# Mutating a minibinder against a NifU N-terminal domain protein

The target is the NIF system FeS cluster assembly NifU N-terminal domain-containing protein from Katanobacteria.

Target sequence: MTDTLYKDEFLFHYKNQHNNKSLKIKSHVGKDVNSSCGDEISIELEVKDGIIKDVGYSSSGCIISTGAISILSDFIIGKNLDFVDKLNEDEYIKLLGIDLTFARRKCALVGFTALKNSLNKNEKK

Starting binder sequence: SPSDLSERRMDLIAVLVEDALNKGMRPAEADFIEEIFSDAERDGELEEMKRRSPRLRDLYERFRRWMRAQAQ

Backbone model:
């Protein structure tokens, strides 16, 4: 086995789906849909004093998009909104710890785009 | 409960493959699952995984049948 940890964290997140829940207090809400396959992710944040206190999401997506949002949601709890707003695609993809072919990348980005939409003024709220 | 990372990985793979097969396999999922099994085969571990986990062996065979059906 050349690098057995490469996918193990991703598989763990897919199975456990950290923060797959609804929030009572949702100061920020965002959504995205991958039009190619219909994957949809909604995300909710509870933010106080610029800090993300809690995250909730729902996913109707594939294993890639679902595992990815579990990882992302865990990562951003406790982070400053400004830090998360500056997080770019390449940094996010490195966080996932898996190789992303073109197709996998599109799936993985659904949750990231939903998060970005929740941070900006947009009509998807 | 398993203290062996290898056992935990086999369970995680089985859950993933079973969910994908039951929900309707998507191209990105099939590609990812095929990579997981191909890596195991390249590393010489696939047959041992199938021997140690009858559930994973059955899911592997279901996945291979599904893949062959798509090629027709």
């Amino acid at each position: 086995m050349t690098d057995t940890l490469y996918k193990d964290e991703f598989l763990f997140h897919y199975k456990n789906q950290h923060n797959n829940k609804s929030l009572k207090i949702k100061s920020h809400v965002g959504k995205d849909v991958n039009s190619s396959c219909g994957d949809e992710i909604s995300i909710e944040l509870e933010v106080k004093d610029g800090i993300i206190k809690d995250v909730g999401y729902s996913s109707s997506g594939c294993i890639i998009s679902t595992g990815a949002i579990s990882i992302l949601s865990d990562f951003i709890i406790g982070k400053n909104l400004d830090f998360v707003d500056k997080l770019n695609e390449d940094e996010y993809i490195k966080l996932l710890g898996i190789d992303l072919t073109f197709a996998r990348r599109k799936c993985a980005l659904v949750g990231f785009t939903a998060l970005k939409n929740s941070l900006n003024k947009n009509e998807k709220k | 409960s398993p203290s062996d990372l290898s056992e935990r990985r086999m369970d995680l793979i089985a859950v993933l493959v079973e969910d994908a097969l039951n929900k309707g396999m998507r191209p990105a999922e099939a590609d990812f699952i095929e990579e997981i099994f191909s890596d195991a085969e390249r590393d010489g571990e696939l047959e041992e995984m199938k021997r140690r986990s009858p559930r994973l062996r059955d899911l592997y065979e279901r996945f291979r049948r599904w893949m062959r059906a798509q090629a027709q």

All structures and binding outcomes here are computational predictions, not measurements.

## 1. D19L

With the starting binder as the template, what does D19L do in helix 1?

It is predicted to destabilize the complex greatly. Binder D19 hydrogen-bonds to target Y14 and rests against it, while the variant cannot be placed reliably. Leucine's side chain cannot form that bond, which may explain the drop.

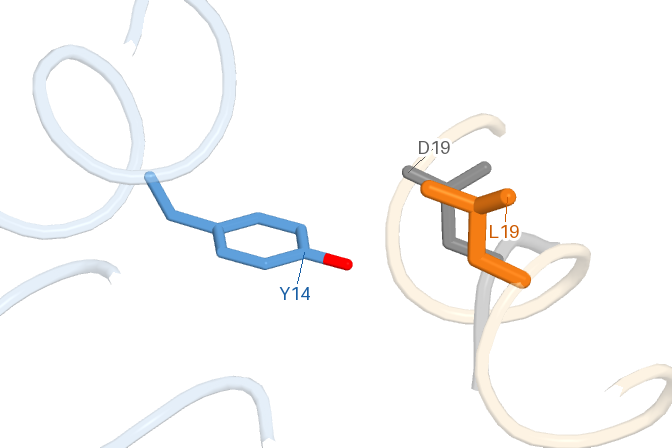
D19L beside target Y14, with the old side chain in gray, the new one in orange and the target in blue. Here and below, any dashes link polar atoms that lie close in one sampled model; the discussion ignores those that don't recur across predictions.

## 2. I33K

What happens with I33K in helix 2?

The variant scores below the template. Binder I33 lies against target I63, and with lysine the binding geometry becomes uncertain. A charge is probably costly at this nonpolar contact.

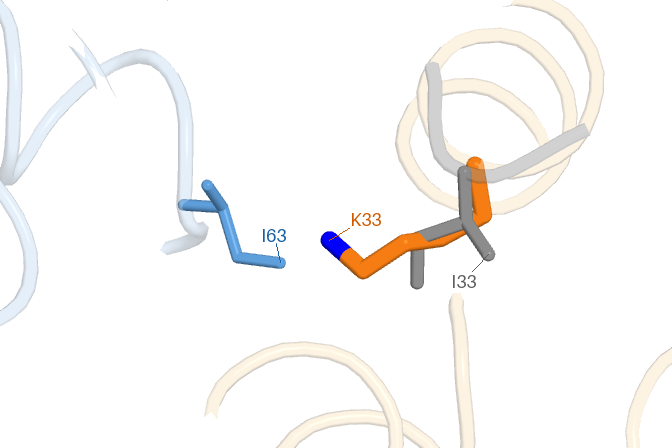
I33K beside target I63.

## 3. L16F

How does L16F, an aromatic substitution in helix 1, compare?

It scores about level with the template and is not kept. Binder L16 touches target L11 and I63. Phenylalanine also reaches target F10 and Y14, and binder I36 picks up target L11, yet the extra packing brings no predicted benefit.

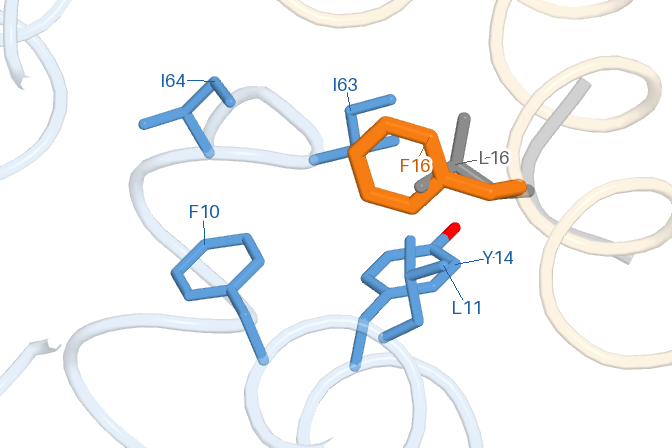
L16F among target F10, L11, Y14, I63 and I64.

## 4. F32V+R42T

What follows from F32V+R42T, both in helix 2?

The pair is predicted to destabilize the complex. Binder F32 nestles among target K7, F10, I64, I98 and R104, whereas binder R42 has no lasting partner. No dependable arrangement emerges for the variant. Losing the ring is the likelier cause, though neither mutation is tested alone.

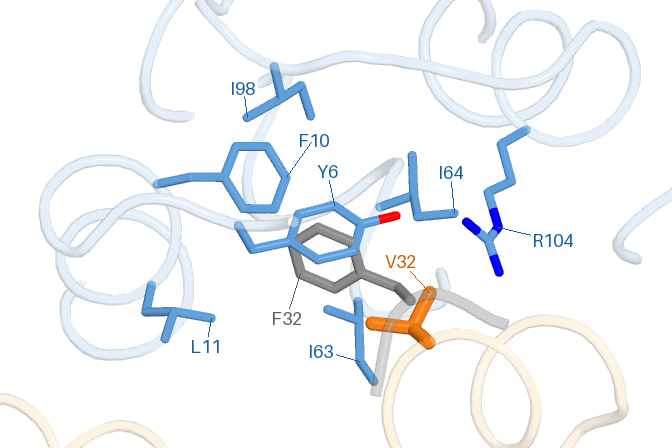
F32V near target F10, I63, I64, I98 and R104.

## 5. R26E

What does reversing a charge in the binder's loop with R26E do?

Predicted stability is essentially unchanged, and the template stays. Binder R26 forms a salt bridge with target D39 and leans on target C62. Glutamate touches target C37 instead, and binder D19 stops packing against target Y14. The salt bridge appears dispensable in this setting.

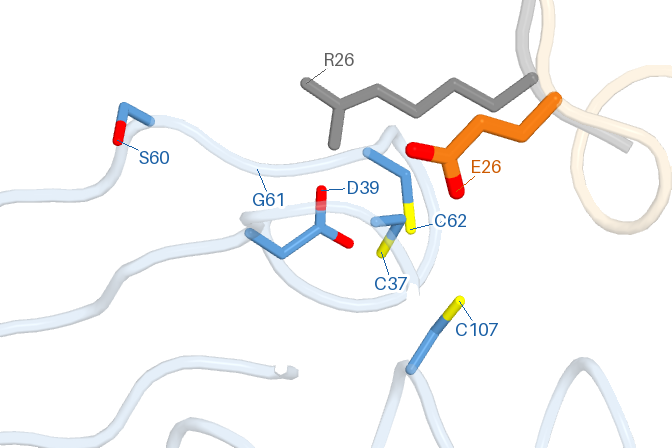
R26E near target C37, D39 and C62.

## 6. L5A

How does the loop mutation L5A fare?

It scores much like the template and is set aside. Binder L5 only grazes the target's L5 and D8, and alanine makes no persistent contact, so there is probably little to lose.

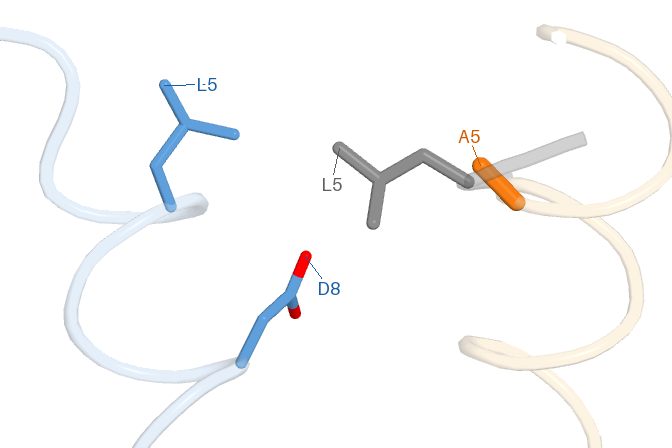
Binder mutation L5A near target L5 and D8.

## 7. I36F

What is the effect of I36F in helix 2?

The mutation is predicted to destabilize the complex. Binder I36 sits against target K7, but the variant has no trustworthy placement. A larger, rigid ring may not fit where isoleucine does.

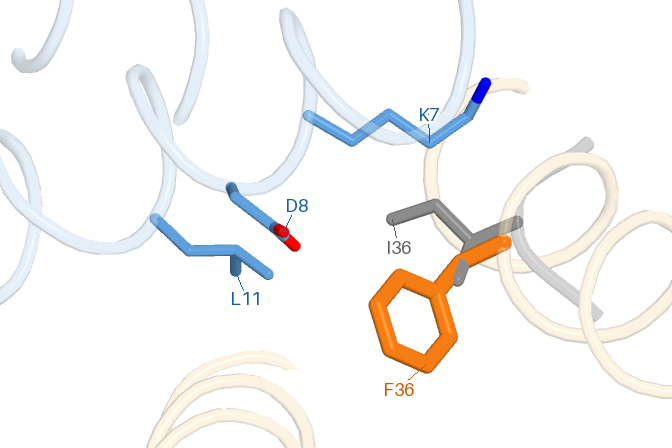
I36F near target K7, D8 and L11.

## 8. A28V+E29Y

Where does A28V+E29Y, in helix 2, stand against the template?

It scores below it. Binder A28 touches target A103, while binder E29 contacts target C62 and I63 and hydrogen-bonds to the I63 backbone. How the variant docks is unclear. Swapping that carboxylate for a bulky ring could be responsible, but the pair does not separate the two effects.

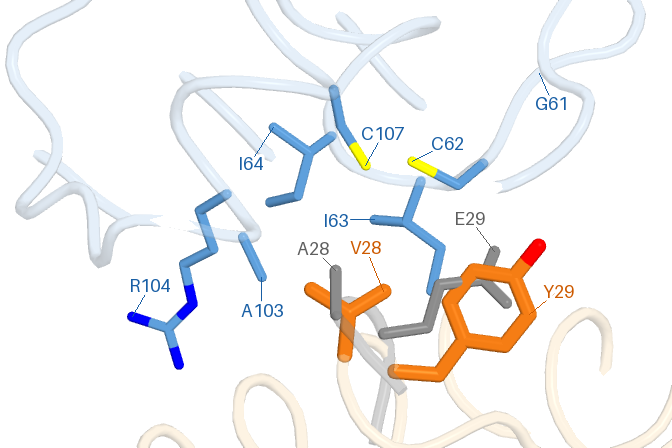
A28V+E29Y near target C62, I63, A103 and R104.

## 9. D39E

What comes of lengthening an acidic side chain in helix 2 with D39E?

The predicted effect is neutral, so aspartate stays. Either residue forms a salt bridge with target K7. Glutamate also approaches the negatively charged target D3, with no evident net cost.

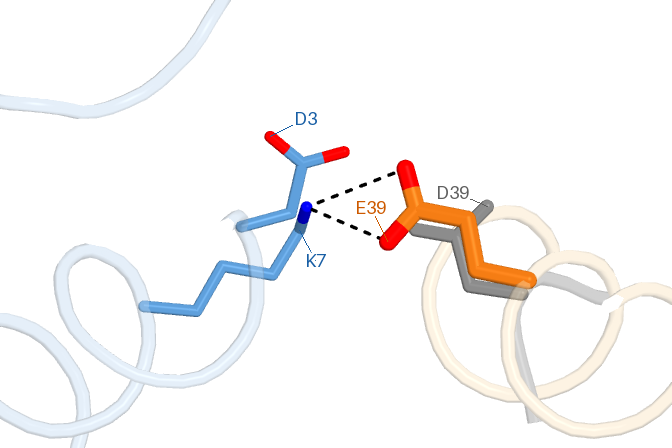
Binder mutation D39E near target D3 and K7.

## 10. A28R+F32L

How does the complex respond to A28R+F32L in helix 2?

This variant scores far below the template. The mutations alter the residues facing target A103 and the patch around target F10, I64 and I98, and no convincing binding mode remains. Arginine may crowd its site, leucine may underfill the patch, or both.

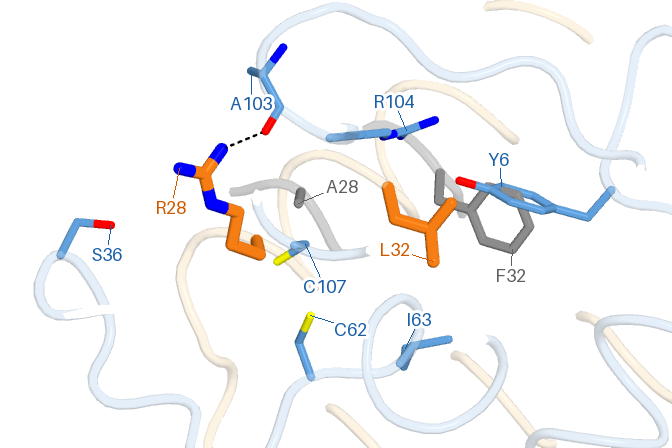
A28R+F32L near target C62, I63, A103, R104 and C107.

## 11. E29D

What does shortening an acidic side chain in helix 2 with E29D do?

It is predicted to stabilize the complex, and the variant becomes the template. Aspartate retains the packing with target C62 and I63 and the hydrogen bond to the I63 backbone. Binder R26 now touches target G61, and binder F32 meets target I63. Binder F32 and I36 leave target K7, and binder E35 is no longer near the like-charged target D99. Making the same bond with a shorter side chain may seat the helix more favorably.

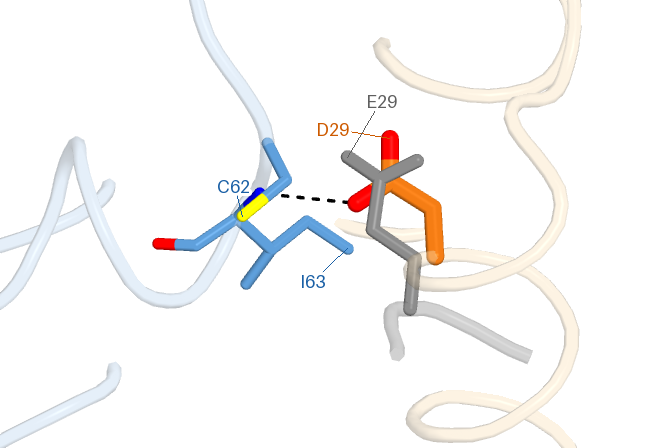
E29D beside target C62 and I63.

## 12. R26K+A28V

What happens when R26K+A28V changes the loop and helix 2 together?

The pair scores above the template, and both mutations are carried forward. Lysine keeps the salt bridge with target D39, trading arginine's packing against target G61 and C62 for a hydrogen bond to the target C37 backbone. Binder A28 has no consistent contact in the E29D template, whereas valine fits against target C62, A103, R104 and C107.

Binder F32 also gains contact with target I98, although binder E35 again nears target D99. Valine's packing is a plausible source of the gain, but lysine may share the credit.

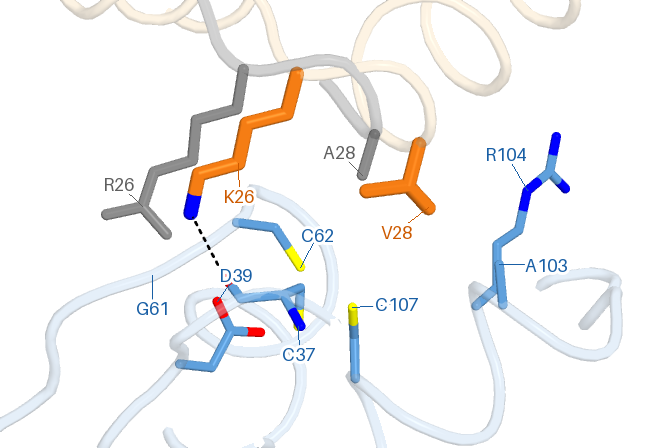
R26K+A28V among target C37, D39, C62, A103, R104 and C107.

## 13. V28Q

How does V28Q, a polar substitution in helix 2, fare?

It is predicted to destabilize the complex, so valine stays. Glutamine keeps target C62 but loses target A103, R104 and C107. Binder D19 and F32 lose packing with target Y14 and I98, respectively, and binder K26 loses its bond to target C37. Binder D31 gains a backbone hydrogen bond to target R104, evidently too little to compensate. This site seems to prefer a compact, nonpolar side chain.

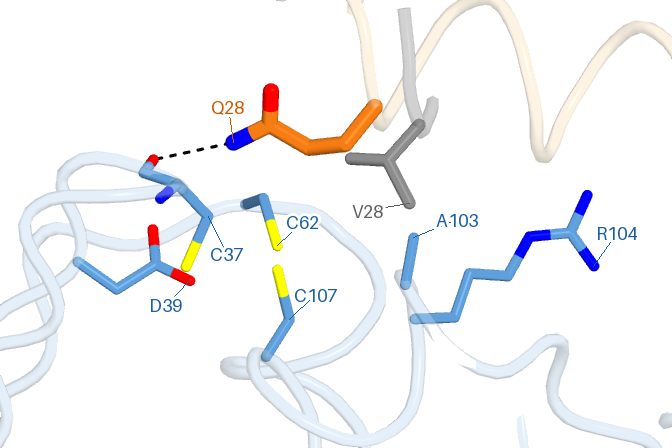
V28Q near target C62, A103, R104 and C107.

## 14. L12V+L16W

What results from L12V+L16W, which shrinks one helix 1 residue and enlarges another?

The variant scores far below the template. Binder L12 contacts target L11, F12 and K15, and valine no longer reaches F12. Tryptophan touches target L11, Y14 and I63, as leucine does in this template.

Binder V15 and D19 lose packing with target K15 and Y14, respectively. Binder K26 switches its hydrogen bond from the target C37 backbone to that of S60 and touches target C62, while binder V28 adds target I64. The pattern suggests a poorer fit for helix 1, which either mutation could cause.

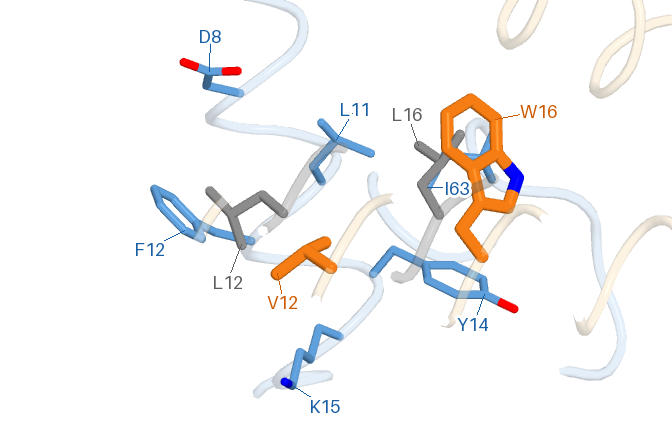
L12V+L16W among target L11, F12, Y14, K15 and I63.

## 15. L16A

What does L16A do in helix 1?

It is predicted to stabilize the complex and joins the template. Alanine gives up target L11 and I63 but still touches target Y14. Binder R8 gains a salt bridge with target E9, and binder L12 and I36 gain packing with target D8 and L11, respectively. Binder K26 loses its bond to target C37. A small side chain may let the helices settle against the target, improving contacts elsewhere.

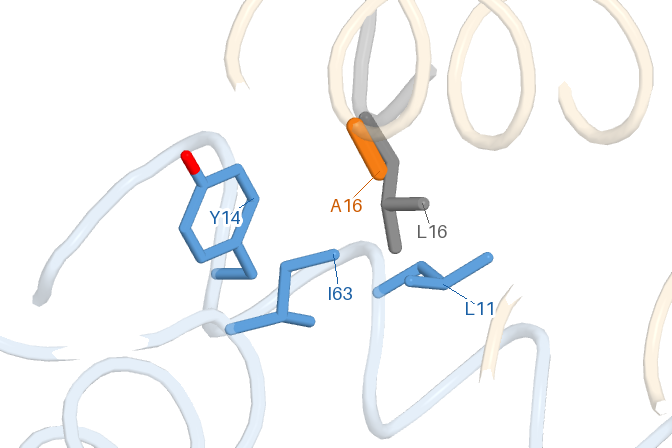
L16A near target L11, Y14 and I63.

## 16. E35K+D43N

What is the effect of E35K+D43N, which makes helix 2 less acidic?

The pair scores below the template. Binder E35 forms salt bridges with target K7 and R104 despite lying near target D99, and binder D43 hydrogen-bonds to target T4. Neither replacement holds a steady contact. Binder V28, F32 and I36 also lose target A103, I98 and L11, respectively, though F32 picks up target L11. These losses probably outweigh any relief of repulsion, but each mutation's share is unknown.

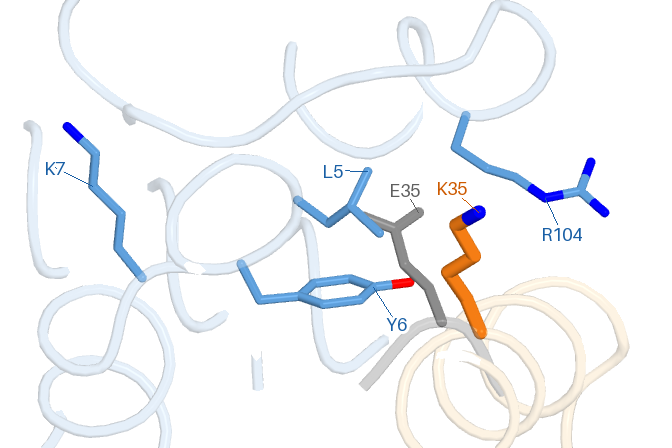
E35K near target K7 and R104.

## The resulting design

The best design carries L16A+R26K+A28V+E29D. It scores far above the starting binder, and its interface is predicted with confidence.

Final binder sequence: SPSDLSERRMDLIAVAVEDALNKGMKPVDADFIEEIFSDAERDGELEEMKRRSPRLRDLYERFRRWMRAQAQ

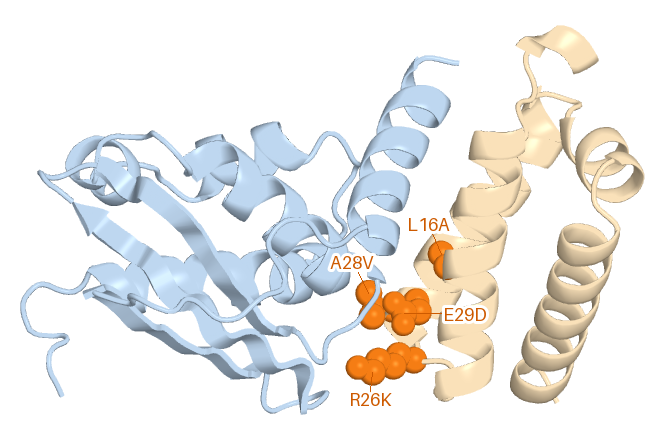
The final complex, with the target in pale blue, the binder in pale orange and the side chains that differ from the start as orange spheres.

## What this target wants from a binder

The predictions favor a nonpolar core on binder helix 2. Compact V28 fits among target C62, A103, R104 and C107, and aromatic F32 covers target F10, I63, I64 and I98. Binder I33 and I36 supply aliphatic packing against target I63 and L11. On binder helix 1, the favored combination is leucine at 12, reaching target F12, and a small alanine at 16.

Around this core, the predictions favor acidic binder residues: D19 for target Y14, the short D29 for the target I63 backbone, and probably E35 for target K7 and R104. Binder positions 5, 26 and 39 appear more tolerant of the substitutions tried.

The predictions disfavor leucine at binder position 19, glutamine at 28, lysine at 33 and phenylalanine at 36. Paired mutations also suggest caution about shrinking binder L12 or F32, placing very large residues at 16, 28 or 29, and removing the acids at 35 and 43. Overall, they favor side chains sized so that their neighbors can also reach the target.